# A minibinder against SsgA

## The starting design

The starting design is a 72-residue minibinder modelled against SsgA, a sporulation and cell division protein of actinomycetes.

Target sequence: MRVASRTVFDFVRPNGNTAPVETELLYQSDDPYAVTMRFHAGGAVATWIMGRDLLIEGMTKPSGAGDVRLRPHASRTLVLELISDRHVTVFRLPTGTLRKFLDATYRLVPPGAENFDADAFLDTVLR

Starting binder sequence: MTLEELKKRLEKRDPDLKVTIEKIEGSKSPLYSEYNFIVRKKNGEILKVYRFLVRPNGEPYPPKEIPPSSLN

A model of the two together, with the target as the first chain:
């Protein structure tokens, strides 16, 4: 089962001006920890894979420590940073847009499914 | 908790069991590495196999149990 959404993120240029970028958000229940974003710019497509848990956290506080970082920015806006080859790409997007997508993924796999309970696992194995 | 720490805790709680952790090459995702967590008797008999996906920081996602026959 899958969730797919098409939206627009605002690419932030170095001068502070923005440009709209058509963006696809993709999630599949058979890879439940991952969200794929596809960015369409100038006839090319850039594909980024990131943790659903990173996106969930980034809705309310800074998240990510690697190539993908998300944080709240001003009222109802998020900043997404994508780092590749020492180049940083910055997007702004509405919080509500990402919330709608994540809510749709929760119907397939509940939030918190990423959490491993080691004690419960050991009890199961050693039963 | 890492898979190695999980192995140590399991073996401490039941000394008759041994765990083998094998990395699966050719990962489908940049978000995790994939491992088999193989629970054996000391004689080598495989009792259970768990497939773990492990974050770069070493913390695993919840595993799936797989048939031992899947270890070809």
């Amino acid at each position: 089962m899958r969730v797919a959404s098409r939206t627009v993120f605002d690419f932030v240029r170095p001068n502070g001006n923005t440009a709209p970028v058509e963006t696809e958000l993709l999630y599949q229940s058979d890879d439940p920890y991952a969200v794929t974003m596809r960015f369409h710019a100038g006839g090319a497509v850039a594909t980024w894979i990131m943790g659903r848990d990173l996106l969930i956290e980034g809705m309310t506080k800074p998240s990510g420590a690697g190539d993908v970082r998300l944080r709240p920015h001003a009222s109802r806006t998020l900043v997404l940073e994508l780092i590749s080859d020492r180049h940083v790409t910055v997007f702004r997007l509405p919080t509500g847009t990402l919330r709608k997508f994540l809510d749709a993924t929760y119907r397939l796999v509940p939030p918190g499914a990423e959490n491993f309970d080691a004690d419960a696992f050991l009890d199961t194995v050693l039963r | 908790m890492t898979l190695e720490e999980l192995k140590k805790r399991l073996e401490k709680r039941d000394p008759d069991l041994k765990v083998t952790i094998e990395k699966i090459e050719g990962s489908k995702s940049p978000l995790y590495s994939e491992y088999n967590f193989i629970v054996r008797k000391k004689n080598g008999e495989i009792l259970k196999v768990y497939r773990f996906l492990v974050r770069p920081n070493g913390e695993p996602y919840p595993p799936k149990e797989i048939p031992p026959s899947s270890l070809n």

The binder's first helix lies along the target's C-terminal helix, and its sheet gathers aromatic rings and prolines around target Phe116 and Phe121. A binder loop carrying Pro30 and Leu31 reaches target Ile49. The structures and outcomes described here are all computed, and none comes from an assay. Each variant is built on the working design, the best so far, and compared with it. Residues belong to the binder unless assigned to the target.

## The first helix and fourth strand

With p.Arg9Met, predicted binding to the target gets far worse. Arg9, in the first helix, forms a salt bridge with target Asp119 and rests against target Leu122. Methionine keeps the nonpolar contact but cannot pair with the carboxylate, which suggests that the starting pose depends on this charge pair.

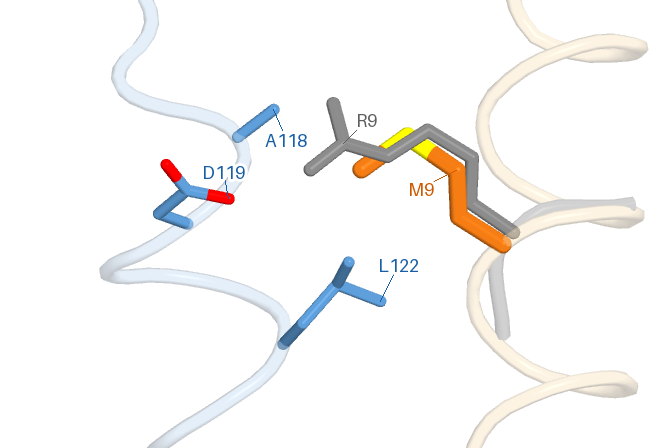
Replacement p.Arg9Met, with the old side chain in gray, the new one in orange, and target Ala118, Asp119 and Leu122 in blue. Only one of the repeated predictions is pictured each time, with dashes for its possible hydrogen bonds; the discussion ignores those that don't recur across predictions.

Replacement p.Pro62Trp is a large loss for predicted binding. Pro62, in the fourth strand, nestles among target Tyr33, Glu114, Asn115 and Phe116. The variant cannot be placed reliably on the target, perhaps because a bulky indole does not fit where the compact proline ring sits.

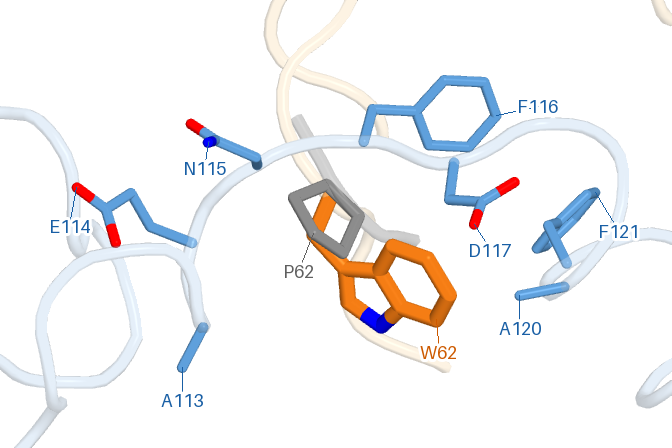
Replacement p.Pro62Trp near target Glu114, Asn115, Phe116 and Phe121.

Under p.Tyr61Lys, the computed affinity moves sharply downward. Tyr61, on the same strand, lies against target Tyr33 and Glu114, whereas the lysine variant has no well-defined bound position. Although lysine could in principle pair with the glutamate, the broad aromatic surface appears more useful here.

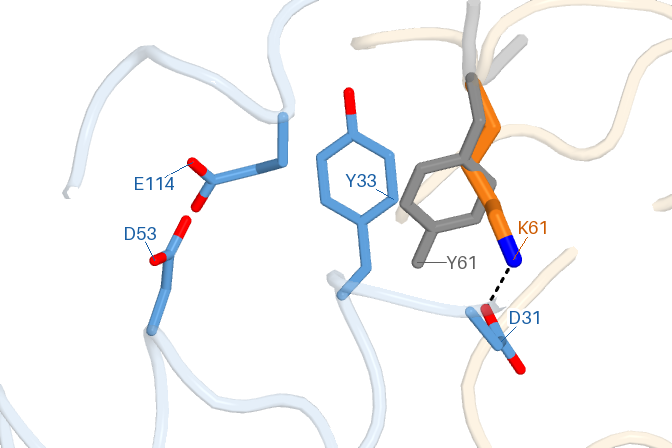
Replacement p.Tyr61Lys with target Asp31, Tyr33, Asp53 and Glu114.

The p.Pro63Val variant is predicted to gain affinity, and it becomes the working design. Pro63 touches target Phe116 and Phe121; Val63 instead meets target Met50 and Gly51 as the binder shifts. Valine favors extended backbone and restores the amide hydrogen that proline lacks, which may suit a position beside a target strand.

The shift brings Leu6 to target Ala118, Arg13 to target Leu122 and Ile24 to target Ala65. It also separates Asp14 from target Leu126, Pro30 from target Ile49 and Leu31 from target Ala34, so the benefit may reflect the whole rearrangement.

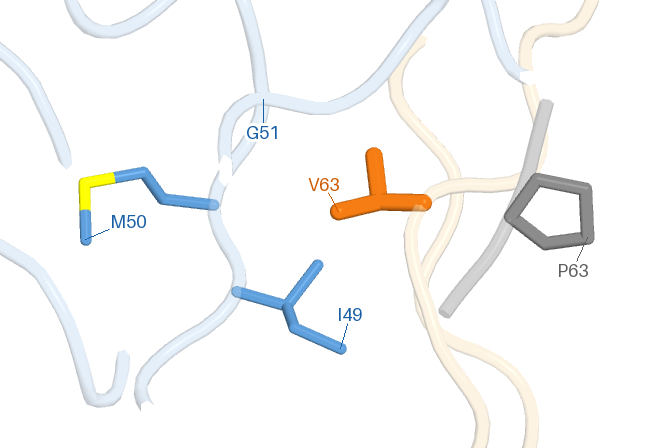
Replacement p.Pro63Val beside target Ile49, Met50 and Gly51, with the earlier binder superposed on the variant's pose.

What p.Pro60Ile produces, on the design now carrying Val63, is much weaker predicted binding. Pro60 contacts target Phe116 from the fourth strand, and with isoleucine the docking becomes uncertain. Proline's ring may supply both a close fit and a backbone restraint that isoleucine cannot reproduce.

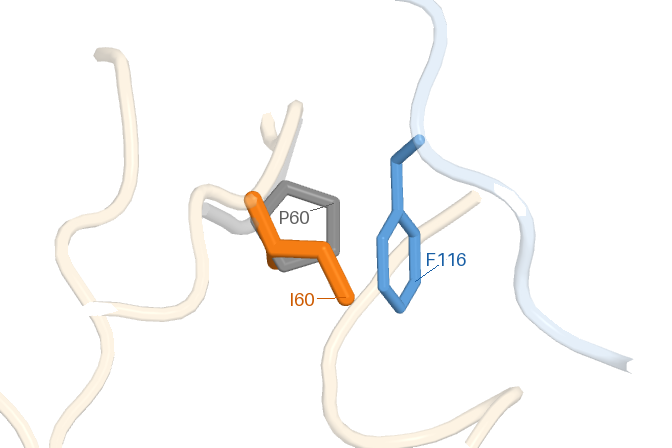
Replacement p.Pro60Ile beside target Phe116, overlaid on the earlier pose.

## The central strands and adjoining loop

When it comes to p.Ser27Leu, modelled binding gets far worse. Ser27, in the loop before the second strand, only grazes target Gly64 and Ala65, yet leucine leaves no dependable complex. Such slight contacts do not explain the result, though the loop may need a small or polar residue to keep its shape.

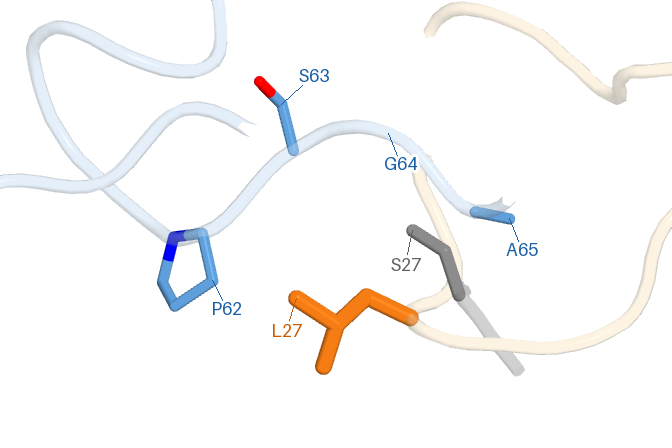
Replacement p.Ser27Leu near target Pro62, Ser63, Gly64 and Ala65.

Replacement p.Tyr32Phe is a large loss for computed binding. Tyr32, on the second strand, initially hydrogen bonds to target Asp31. In the working design it lies against target Asp53, Leu54 and Glu57 and hydrogen bonds to target Ser63 and the backbone of target Gly64. Phenylalanine lacks only the hydroxyl, yet the variant's placement is unreliable, pointing to those hydrogen bonds as an anchor.

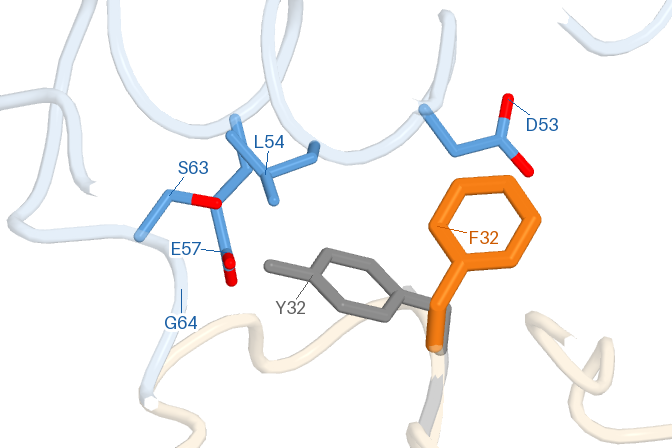
Replacement p.Tyr32Phe with target Asp53, Leu54, Glu57, Ser63 and Gly64, overlaid on the earlier pose.

Under p.Leu53Lys, predicted affinity falls steeply. Leu53, on the third strand, touches target Gly51. Lysine instead forms a salt bridge with target Asp31 and a hydrogen bond to the backbone of target Asp30, and the binder moves. Leu31 trades target Glu57 for target Ala34 and Ile49, and Tyr32 meets target Asp31, while Ile24 loses target Ala65 and Ser29 loses its hydrogen bond to target Glu57. The new charge pair seems to draw the binder into a less favorable arrangement.

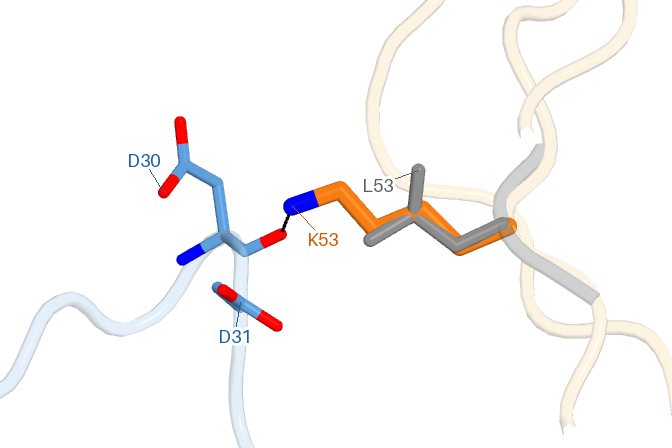
Replacement p.Leu53Lys beside target Asp30 and Asp31, with the earlier binder superposed on the variant's pose.

The p.Ser29Tyr variant is expected to lose much of its affinity. Loop residue Ser29 hydrogen bonds to target Glu57, and with tyrosine no clear binding mode emerges. Tyrosine also has a hydroxyl, but probably holds it too far from the backbone to make the same bond.

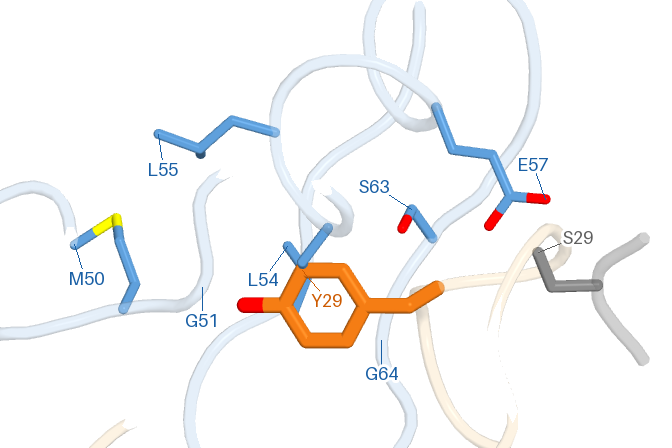
Replacement p.Ser29Tyr near target Leu54, Glu57 and Ser63, overlaid on the earlier pose.

What p.Phe52Leu produces is far weaker modelled binding. Phe52 reaches from the third strand to target Phe121, while the leucine variant cannot be positioned with confidence. Hydrophobicity alone seems insufficient here without the ring's reach and flat face.

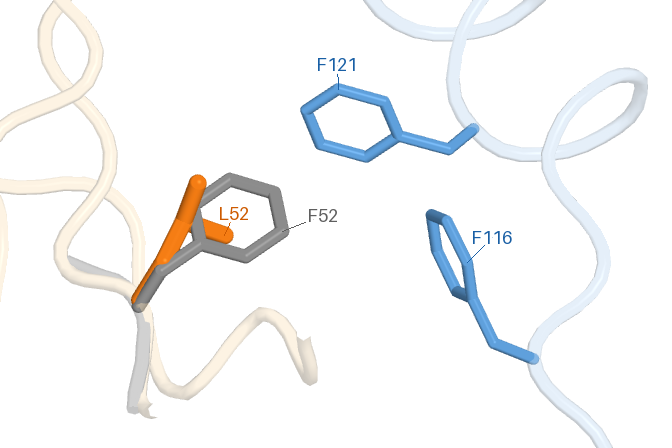
Replacement p.Phe52Leu with target Phe116 and Phe121, overlaid on the earlier pose.

With p.Glu34Met, predicted binding gets much worse. Glu34, on the second strand, hydrogen bonds to the backbone of target Ala65. Methionine is similar in length but a poor hydrogen bond acceptor, which may be why the complex becomes ill defined.

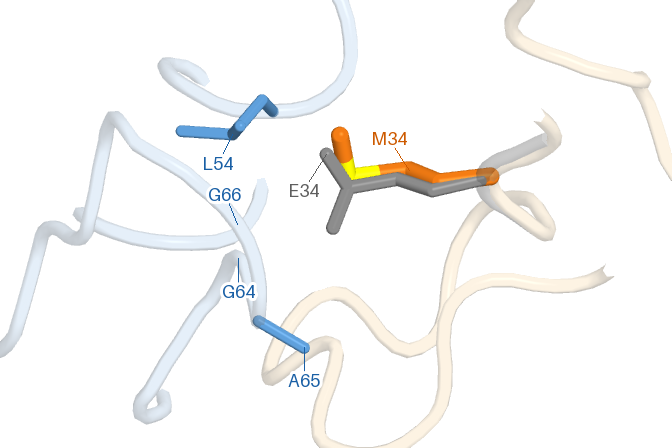
Replacement p.Glu34Met near target Leu54, Gly64, Ala65 and Gly66, overlaid on the earlier pose.

Replacement p.Arg55Asn is a heavy loss for predicted binding. Arg55, on the third strand, forms salt bridges with target Asp53 and Glu114, despite lying near the positive charge of target Arg52. The short, neutral asparagine gives no trustworthy pose, suggesting that the bridges outweigh that repulsion.

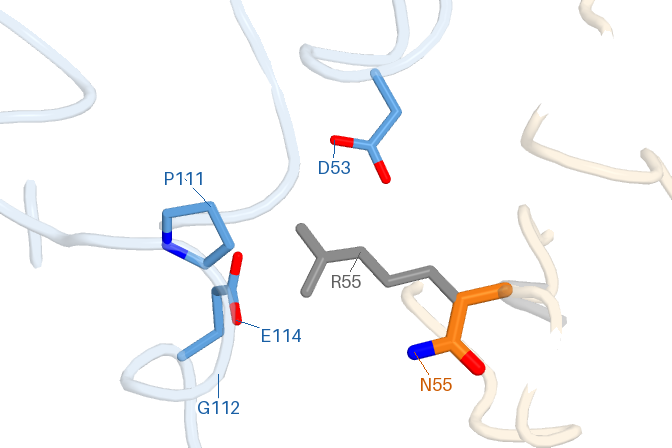
Replacement p.Arg55Asn with target Asp53, Gly112 and Glu114, overlaid on the earlier pose.

## Across the helix and sheet

Under p.Arg9Met, now made alongside Val63, computed affinity hardly moves, and the working design retains arginine. The salt bridge to target Asp119 again disappears, but Met9 touches target Ala118 as well as target Leu122. Elsewhere, Met1 gains target Phe116 and Phe37 loses target Phe121. The same replacement is costly in the starting design, so the shifted pose may rely less on this bridge.

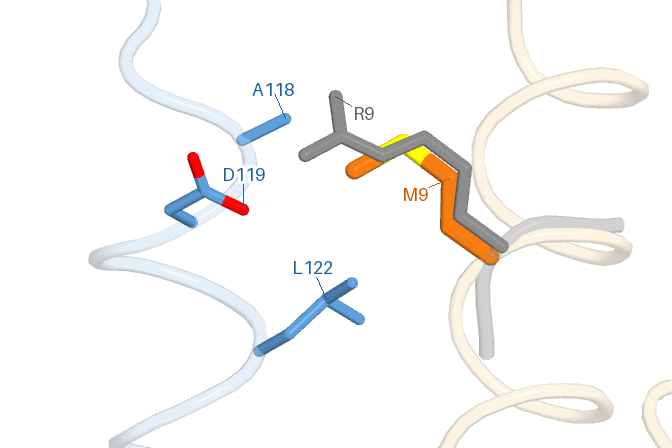
Replacement p.Arg9Met with target Ala118, Asp119 and Leu122.

The p.Leu53Val variant is predicted to gain affinity and becomes the working design, carrying both valines. Where Leu53 touches target Gly51, Val53 rests against target Asp53, and Tyr61 gains contact with target Phe116. A compact, β-branched residue may steady the strand and allow closer seating, without the pull toward another site that lysine appears to exert.

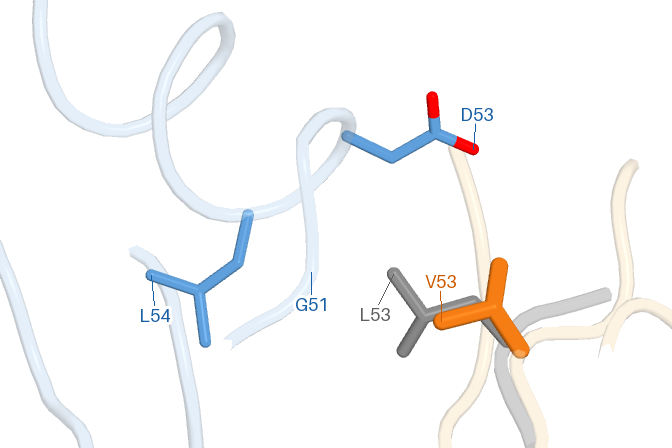
Replacement p.Leu53Val near target Gly51, Asp53 and Leu54.

What p.Pro62Leu produces is much weaker computed binding. Pro62 now sits among the rings of target Tyr33, Phe116 and Phe121, and leucine leaves the binder's position unresolved. Since tryptophan also fares badly, the site seems to favor proline's compact shape or fixed backbone over added hydrophobic bulk.

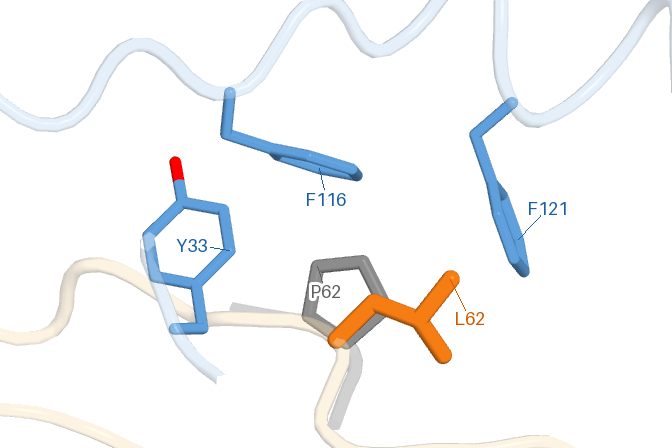
Replacement p.Pro62Leu with target Tyr33, Phe116 and Phe121, overlaid on the earlier pose.

When it comes to p.Phe37Leu, predicted binding gets far worse. Phe37, on the second strand, contacts target Phe121, and the leucine variant yields no convincing complex. Because that contact lapses harmlessly in the second p.Arg9Met variant, the ring may also matter for the binder's own packing.

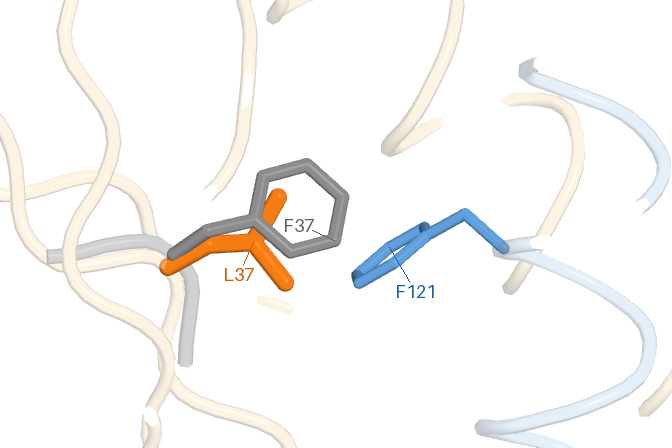
Replacement p.Phe37Leu beside target Phe121.

Replacement p.Ile24Leu is predicted to be roughly binding-neutral and is not carried forward. Both isomers touch target Ala65 from the loop, so this small nonpolar contact appears indifferent to where the side chain branches.

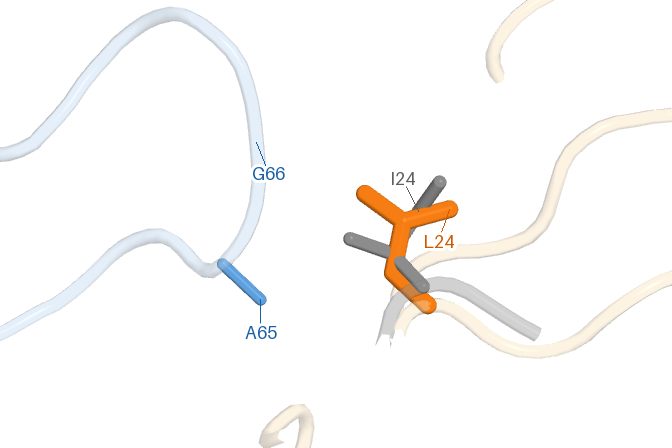
Replacement p.Ile24Leu near target Ala65 and Gly66.

Under p.Arg13Leu, modelled affinity stays about level, and the working design is unchanged. Arg13, in the first helix, lies against target Leu122 and Leu126 and forms a salt bridge with target Asp123. Leucine keeps the nonpolar contacts alone, suggesting that the bridge adds little or that leucine's packing offsets its loss.

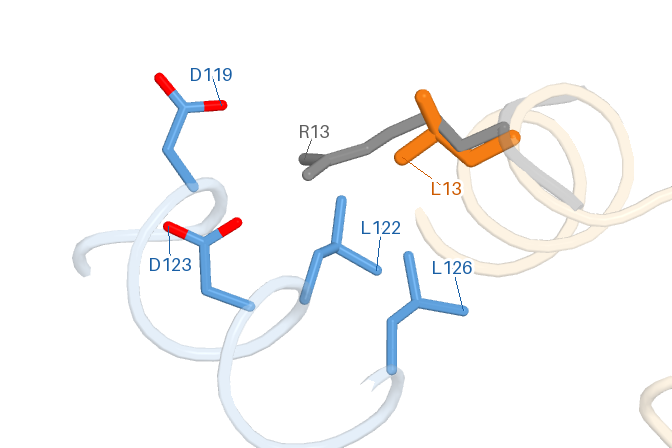
Replacement p.Arg13Leu with target Asp119, Leu122, Asp123 and Leu126.

## The whole interface

The best design overall is p.Leu53Val/p.Pro63Val. Its interface is confidently modelled, and it is predicted to bind far better than the starting design.

Final binder sequence: MTLEELKKRLEKRDPDLKVTIEKIEGSKSPLYSEYNFIVRKKNGEILKVYRFVVRPNGEPYPVKEIPPSSLN

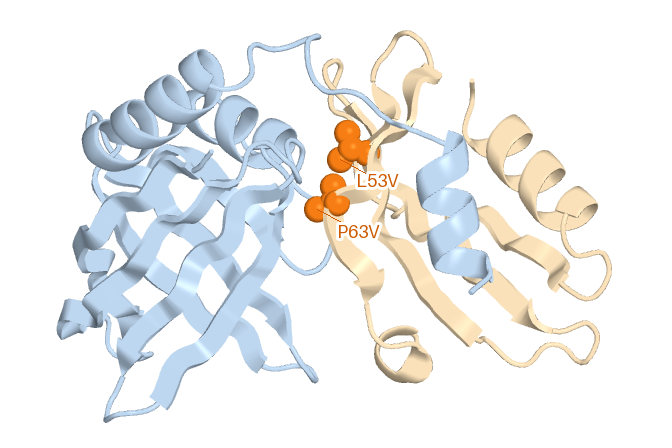
The final complex, with the target in pale blue, the binder in pale orange and the p.Leu53Val/p.Pro63Val side chains as orange spheres.

The predictions favor a binder that covers target Tyr33, Phe116 and Phe121 with rings: phenylalanines at positions 37 and 52, prolines at 60 and 62, and tyrosine at 61. At strand positions 53 and 63 they prefer compact, β-branched valine, facing target Asp53 and target Met50 and Gly51, respectively.

Around this core they favor precisely placed polar groups: Ser29 for target Glu57, the Tyr32 hydroxyl for target Ser63 and Gly64, Glu34 for the backbone of target Ala65, and Arg55 for target Asp53 and Glu114. Once Val63 is present, positions 9, 13 and 24 each tolerate the nonpolar replacement tried, although combinations are untested.

The predictions argue against bulky residues at positions 27 and 29, trading the core rings for aliphatic or larger side chains, and removing the polar anchors. They also disfavor lysine at 53 or 61, even with acidic target residues nearby.